# A nanobody against a Teredinibacter glutaredoxin family protein

The starting design was a 113-residue nanobody that set its three CDR loops against a largely helical surface of a glutaredoxin family protein from Teredinibacter. All structures and binding effects here were computed, and none was measured.

Target sequence: MTASNQPFDHLTLYHSPTCGYCMRVYRALDTMQIKIGGANVASDYDARQLLRSQGGKTQVPALRIEHGNGKVQWMYESLDIINYLKTFKKSIAQ

Starting nanobody: DVQLVESGGGLVQPGGSLRLSCAASESILRIFAMAWYRQGPGEQRELVAVIFSDGDTFYADSVKGRFTISRDNAKNMVYLLMSNLRPEDTAVYYCNRDESKPWGQGTQVTVSS

Here is the predicted structure of the unmutated complex.
Amino acid sequence: MTASNQPFDHLTLYHSPTCGYCMRVYRALDTMQIKIGGANVASDYDARQLLRSQGGKTQVPALRIEHGNGKVQWMYESLDIINYLKTFKKSIAQ
Amino acid sequence: DVQLVESGGGLVQPGGSLRLSCAASESILRIFAMAWYRQGPGEQRELVAVIFSDGDTFYADSVKGRFTISRDNAKNMVYLLMSNLRPEDTAVYYCNRDESKPWGQGTQVTVSS
Repeated sequence: MTASNQPFDHLTLYHSPTCGYCMRVYRALDTMQIKIGGANVASDYDARQLLRSQGGKTQVPALRIEHGNGKVQWMYESLDIINYLKTFKKSIAQ
Repeated sequence: DVQLVESGGGLVQPGGSLRLSCAASESILRIFAMAWYRQGPGEQRELVAVIFSDGDTFYADSVKGRFTISRDNAKNMVYLLMSNLRPEDTAVYYCNRDESKPWGQGTQVTVSS
């Protein structure tokens, strides 16, 4: 089954390979059949610098949300991120 | 600031049951996910169960099928019903919204014969 990420193109998950909380988010995405962009802060210098400068925290997971007005929101904590993704998916299924 | 208070712990024999309670000072359960965590002796704190704002639940593999998280939004309460308890469930149990928020004192659960 192929998951589509077009309604989720404004979302980017910042993560690292050793991050257990990041894996919690990815497992939830798989269950919901959602694909979103990823930014690996361990291997992608530009992603790491962006997280530090715009996010204000260097911790992962972090969800970068691009709003339609060009404003960017950063959301931390795996449970908050999963809760947001669940509610957003429901809002677009209508 | 929302205050969260855990209660309901105690000493129980293997195979027994307990219900833990988490009282929230404000009406937040329809807005945020709420979770139970536990920390055993010499261990790191681990996630046990989550109830999301839409009512969906998640359980750690070690407790799946034995523990049930629930809530009463009108009373601002989150519960953890623990059944078929094992010695490895011995821990201090904490209720929290997310890991970055201050932890309460927790409630001790001891499973011993």

Numbering is sequential along each chain, with no antibody scheme. CDR1 and CDR2 met the target helix carrying L79, I82, N83, K86 and K90, while CDR3 reached target Y21, R24, E77 and D80. Each variant was made from the current lead, the best design up to that point, and every replacement was in the binder.

## CDR2 and CDR3 along the target helix

With S53->Y/D54->S, predicted affinity fell. Binder S53 had hydrogen-bonded to target N83, and binder D54 had formed salt bridges with target K86 and K90. The variant could not be placed reliably, so crowding by tyrosine and loss of the acid were only plausible causes.

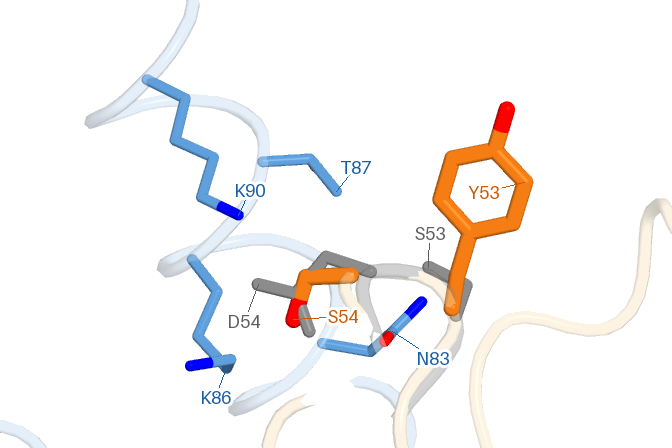
S53->Y/D54->S overlaid on the earlier pose near target N83, K86 and K90, with old side chains gray, new ones orange and target residues blue. The close-ups each come from a single predicted structure, whose polar contacts are dashed; the text counts only contacts that most of the models share.

K101->Y, in CDR3, was predicted to boost binding and became the current lead. The lysine had made no lasting contact, whereas tyrosine lay against target E77 and hydrogen-bonded to target D80, a suitable job for a flat ring tipped with a hydroxyl. Binder D98 also gained hydrogen bonds to the backbone of target S78 and L79, and no longer sat near the like charge of D80.

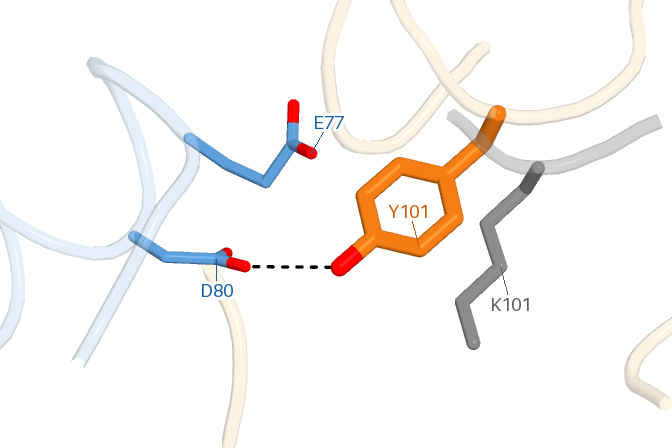
K101->Y beside target E77 and D80.

F52->W/E99->A ranked far lower. Binder F52 had rested on target I82, N83 and K86, while binder E99 had touched target Y21 and paired with target R24. No dependable pose emerged, and the larger ring, the missing charge or both may have been responsible.

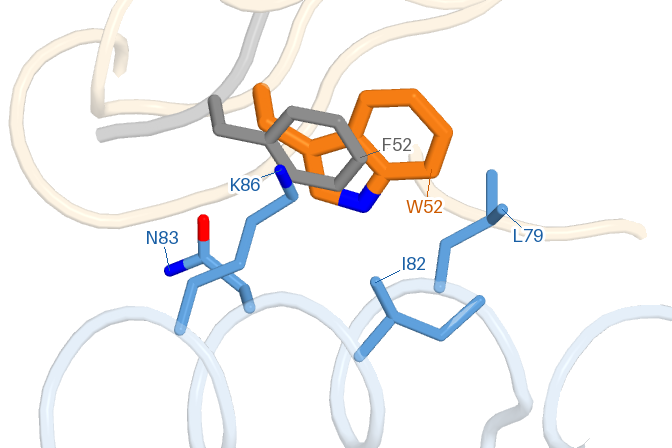
F52->W among target L79, I82, N83 and K86.

For A33->S/S53->R, computed binding went down sharply. Both original residues, in CDR1 and CDR2 respectively, had contacted target N83. Arginine may have been too long for that spot, but the binding mode was uncertain.

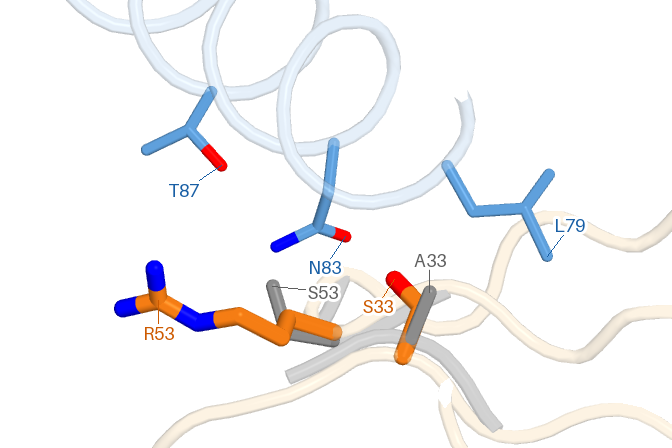
A33->S/S53->R superimposed on the earlier pose, with target L79, N83 and T87.

S53->N/D54->L ranked lower. Asparagine kept the backbone hydrogen bond to target N83 and also bonded to target T87. Leucine lay along target K86 and K90 but could not pair with their charges, which may have outweighed its packing. Binder Y101 also lost contact with target E77.

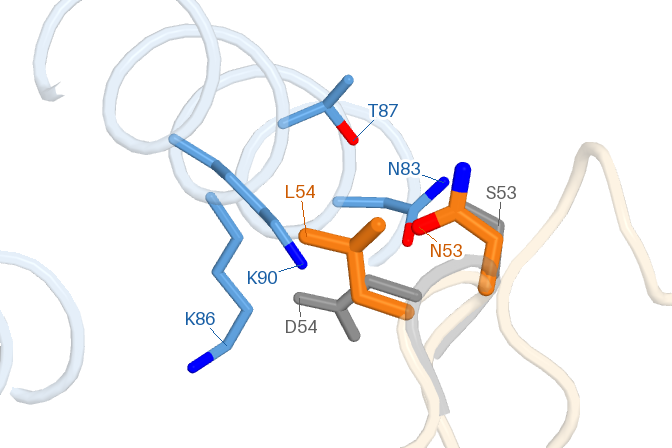
S53->N/D54->L facing target N83, K86, T87 and K90.

D54->R/S100->N was predicted to diminish binding greatly. It put a positive charge where an acid had paired with target K86 and K90, and altered a CDR3 serine that had hydrogen-bonded to target E77. Repulsion from the lysines was a reasonable inference, though there was no trustworthy pose to check.

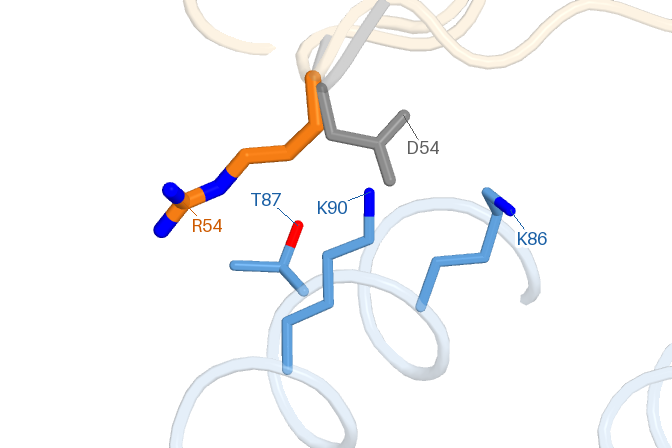
D54->R laid over the earlier pose near target K86, T87 and K90.

## CDR3 at target Y21 and R24

After D56->E/E99->D, predicted affinity fell steeply. Binder D56, in CDR2, had formed a salt bridge with target K86, as binder E99 had with target R24. Both replacements preserved charge, suggesting that side-chain length mattered, but the new contacts could not be established.

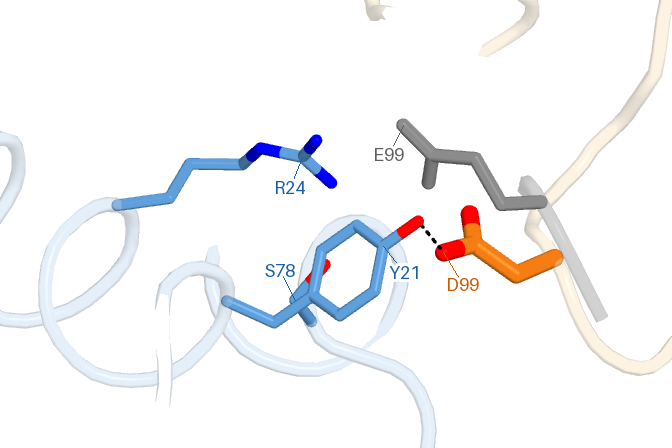
E99->D with target Y21, R24 and S78.

M34->L/E99->D ranked far lower. Binder M34, in CDR1, had no persistent target contact; this position usually points into the nanobody core. Without a reliable pose, an internal disturbance could not be told apart from a shorter reach toward target R24.

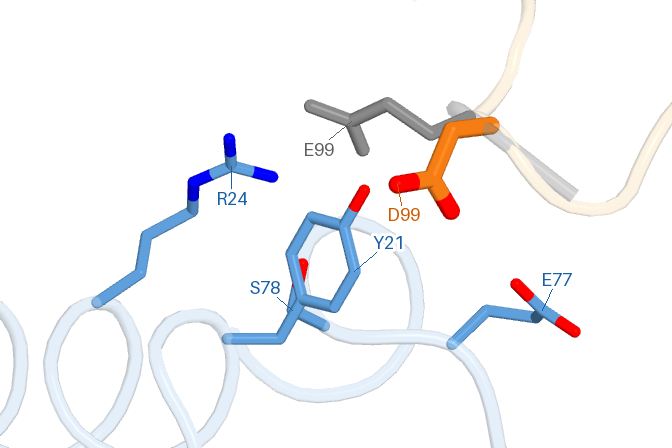
E99->D overlaid on the earlier pose, with target Y21, R24, E77 and S78.

With E99->D alone, computed binding went down. Aspartate, one carbon shorter, lost target Y21 and R24 and only grazed target E77. Binder S100 and Y101 also lost their contacts with the target, so the shortening seemed to unsettle the neighboring stretch of CDR3.

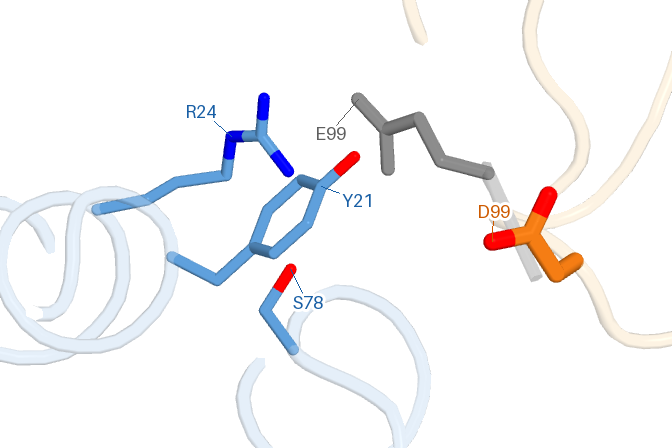
E99->D near target Y21, R24 and S78.

## CDR1 and CDR2 around target N83

A33->T made predicted affinity fall a long way. Alanine had fitted against target N83, and the threonine variant had no convincing placement. The site probably lacked room for a branched side chain.

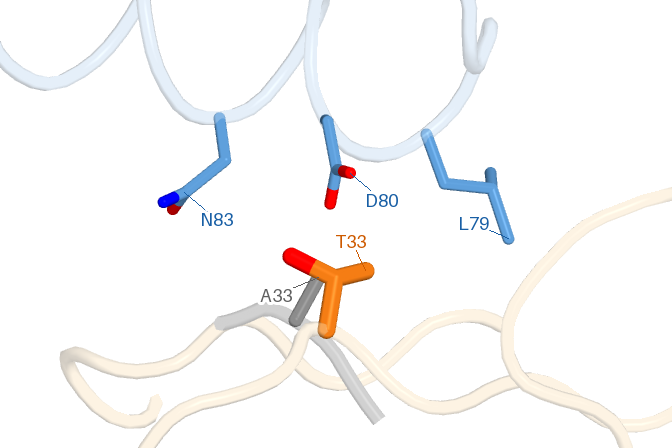
A33->T next to target L79, D80 and N83.

F52->Y/D54->E ranked higher, and both replacements passed into the current lead. Tyrosine kept the ring's contacts with target I82, N83 and K86. Glutamate leaned on target K86 but lacked aspartate's salt bridges to K86 and K90. These contacts did not explain the gain, and neither replacement could be credited alone.

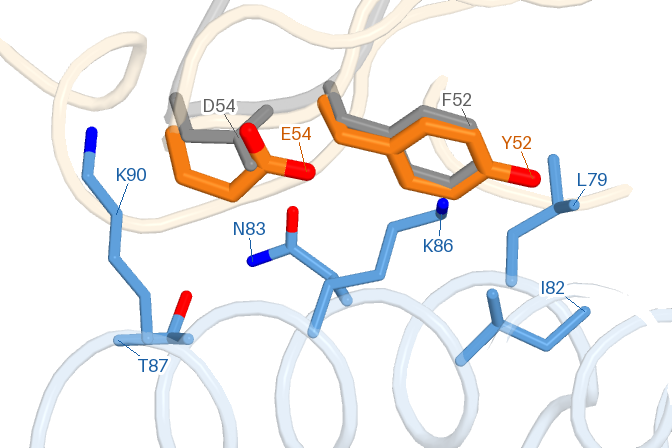
F52->Y/D54->E along target I82, N83, K86 and K90.

S53->P/Y101->P was predicted to diminish binding severely. In the current lead, binder S53 hydrogen-bonded to target N83 and T87, and binder Y101 engaged target E77 and D80. Proline has neither a hydroxyl nor a backbone NH and restricts loop shape, so either site could have suffered; the pose was unresolved.

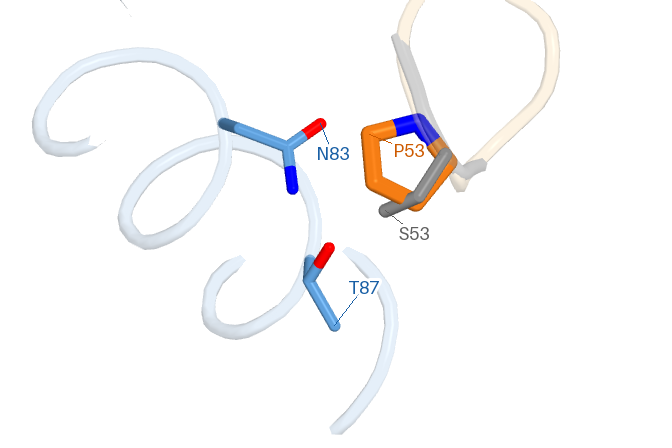
S53->P superimposed on the earlier pose beside target N83 and T87.

## CDR3 between target R24, E77 and D80

E99->D, now made alongside binder Y52 and E54, ranked far lower. This time aspartate kept the packing with target Y21 and the salt bridge to target R24, and added a hydrogen bond to Y21. Binder D98 came near the like charge of target D80, a possible cost, but the contacts did not clearly account for so large a drop.

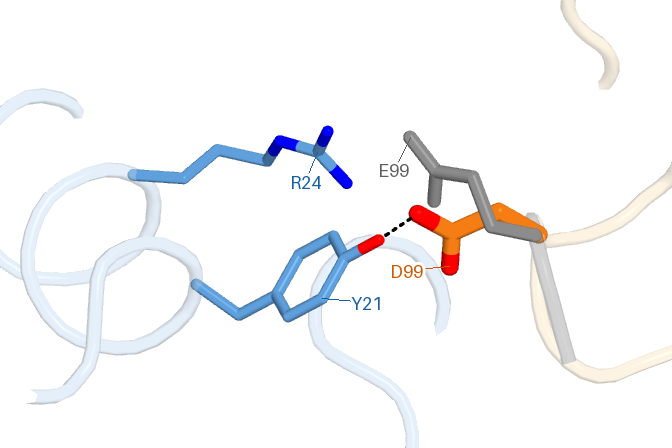
E99->D facing target Y21 and R24.

Computed binding went far down with A35->P/E99->G. Proline, in CDR1, packed against target L79, which alanine had only brushed, but glycine gave up target Y21 and R24. The nanobody shifted, breaking the bond from binder D98 to the target S78 backbone and the contacts of binder S100 and Y101 with target E77. Both replacements change backbone flexibility, so either might have driven the shift.

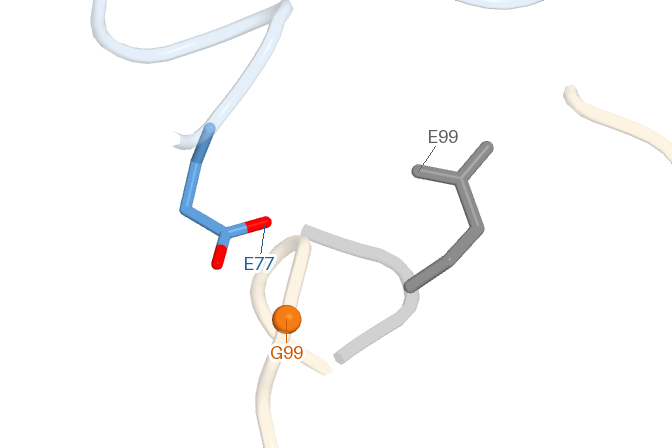
E99->G near target E77, with the old binder laid onto the new pose.

R97->Y/S100->A ranked much lower. It removed two CDR3 links to target acids: arginine's salt bridge with D80 and serine's hydrogen bond to E77. Those losses were a likely cause, although the variant's position on the target remained uncertain.

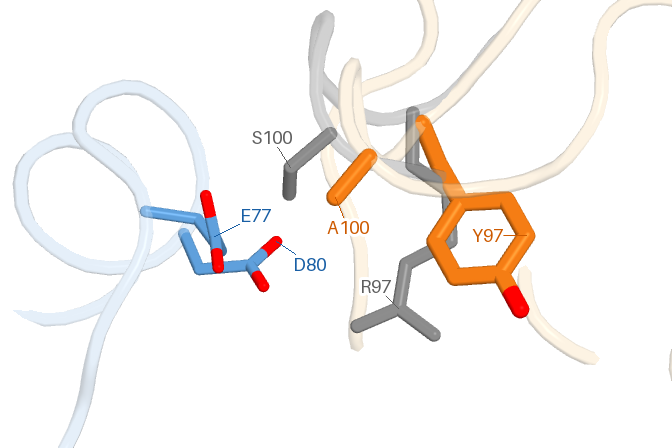
R97->Y/S100->A overlaid on the earlier pose, with target E77 and D80.

With F58->D/S100->R, predicted affinity rose, and the variant became the current lead. Where serine had offered target E77 a hydrogen bond, arginine formed a salt bridge, packed against target Y21 and Q59, and hydrogen-bonded to the backbone of target V60. Its length and charge appeared to suit these target loops. Binder position 58, in CDR2, had no stable contact before or after, but an indirect contribution could not be excluded.

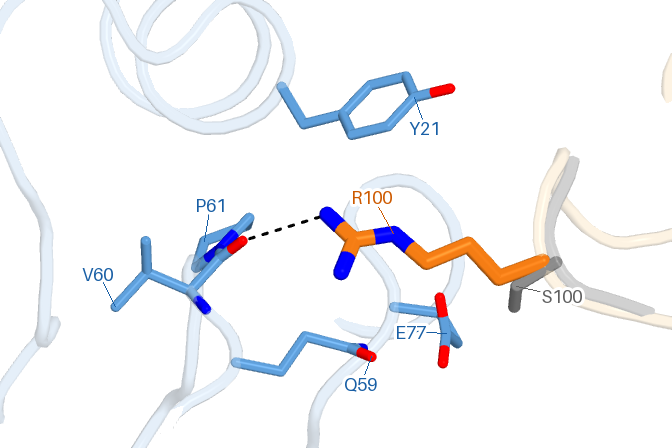
S100->R among target Y21, Q59, V60, P61 and E77.

On this background, E99->D left predicted affinity about unchanged and was not carried forward. Like glutamate, aspartate touched target Y21 and paired with target R24. The neighboring binder R100 may have steadied the loop enough to tolerate the shorter acid.

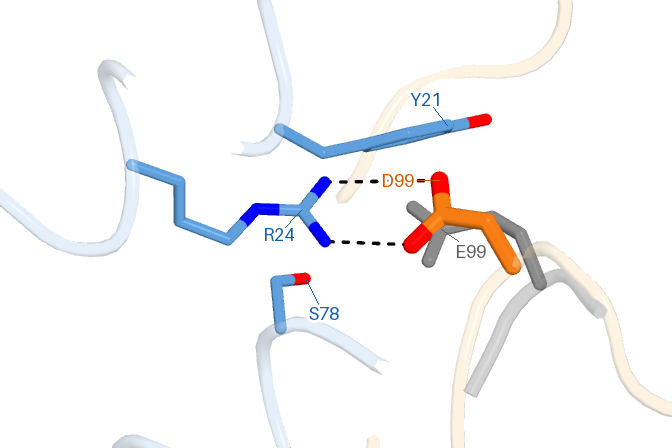
E99->D alongside target Y21, R24 and S78.

## The whole interface

The best design carried F52->Y/D54->E/F58->D/S100->R/K101->Y. It ranked far higher than the start, and its interface was predicted with confidence.

Final nanobody: DVQLVESGGGLVQPGGSLRLSCAASESILRIFAMAWYRQGPGEQRELVAVIYSEGDTDYADSVKGRFTISRDNAKNMVYLLMSNLRPEDTAVYYCNRDERYPWGQGTQVTVSS

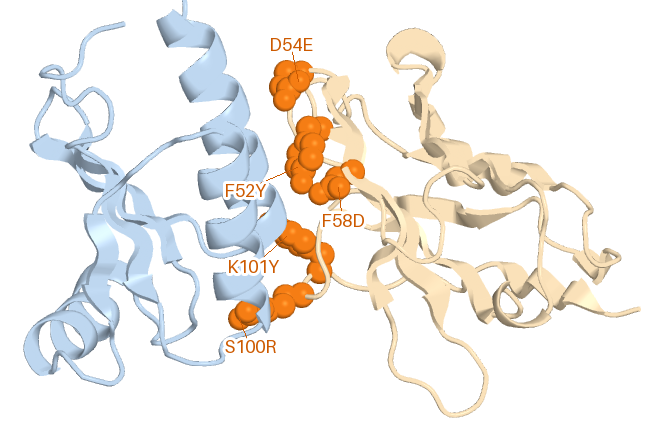
The final complex, with the target pale blue, the binder pale orange and side chains that differ from the start as orange spheres.

Along the target helix, the predictions favored small binder residues, A33 and S53, around target N83, with binder V50 covering target L79 and a single aromatic ring at binder 52 spanning target I82, N83 and K86. They also favored acids at binder 54 and 56, near target K86.

In CDR3, they favored binder R97 and Y101 at target D80, binder D98 bonded to the target backbone at S78 and L79, and a long, positive side chain at binder 100 for target E77. Binder 99 did best as an acid facing target R24, with glutamate the safer choice, since aspartate matched it only in the final background.

The predictions argued against threonine at binder 33. Less certainly, because these replacements came in pairs, they disfavored tryptophan at 52, larger residues at 53, neutral or positive residues at 54, proline at 35, 53 or 101, and removing the charge at 97 or 99.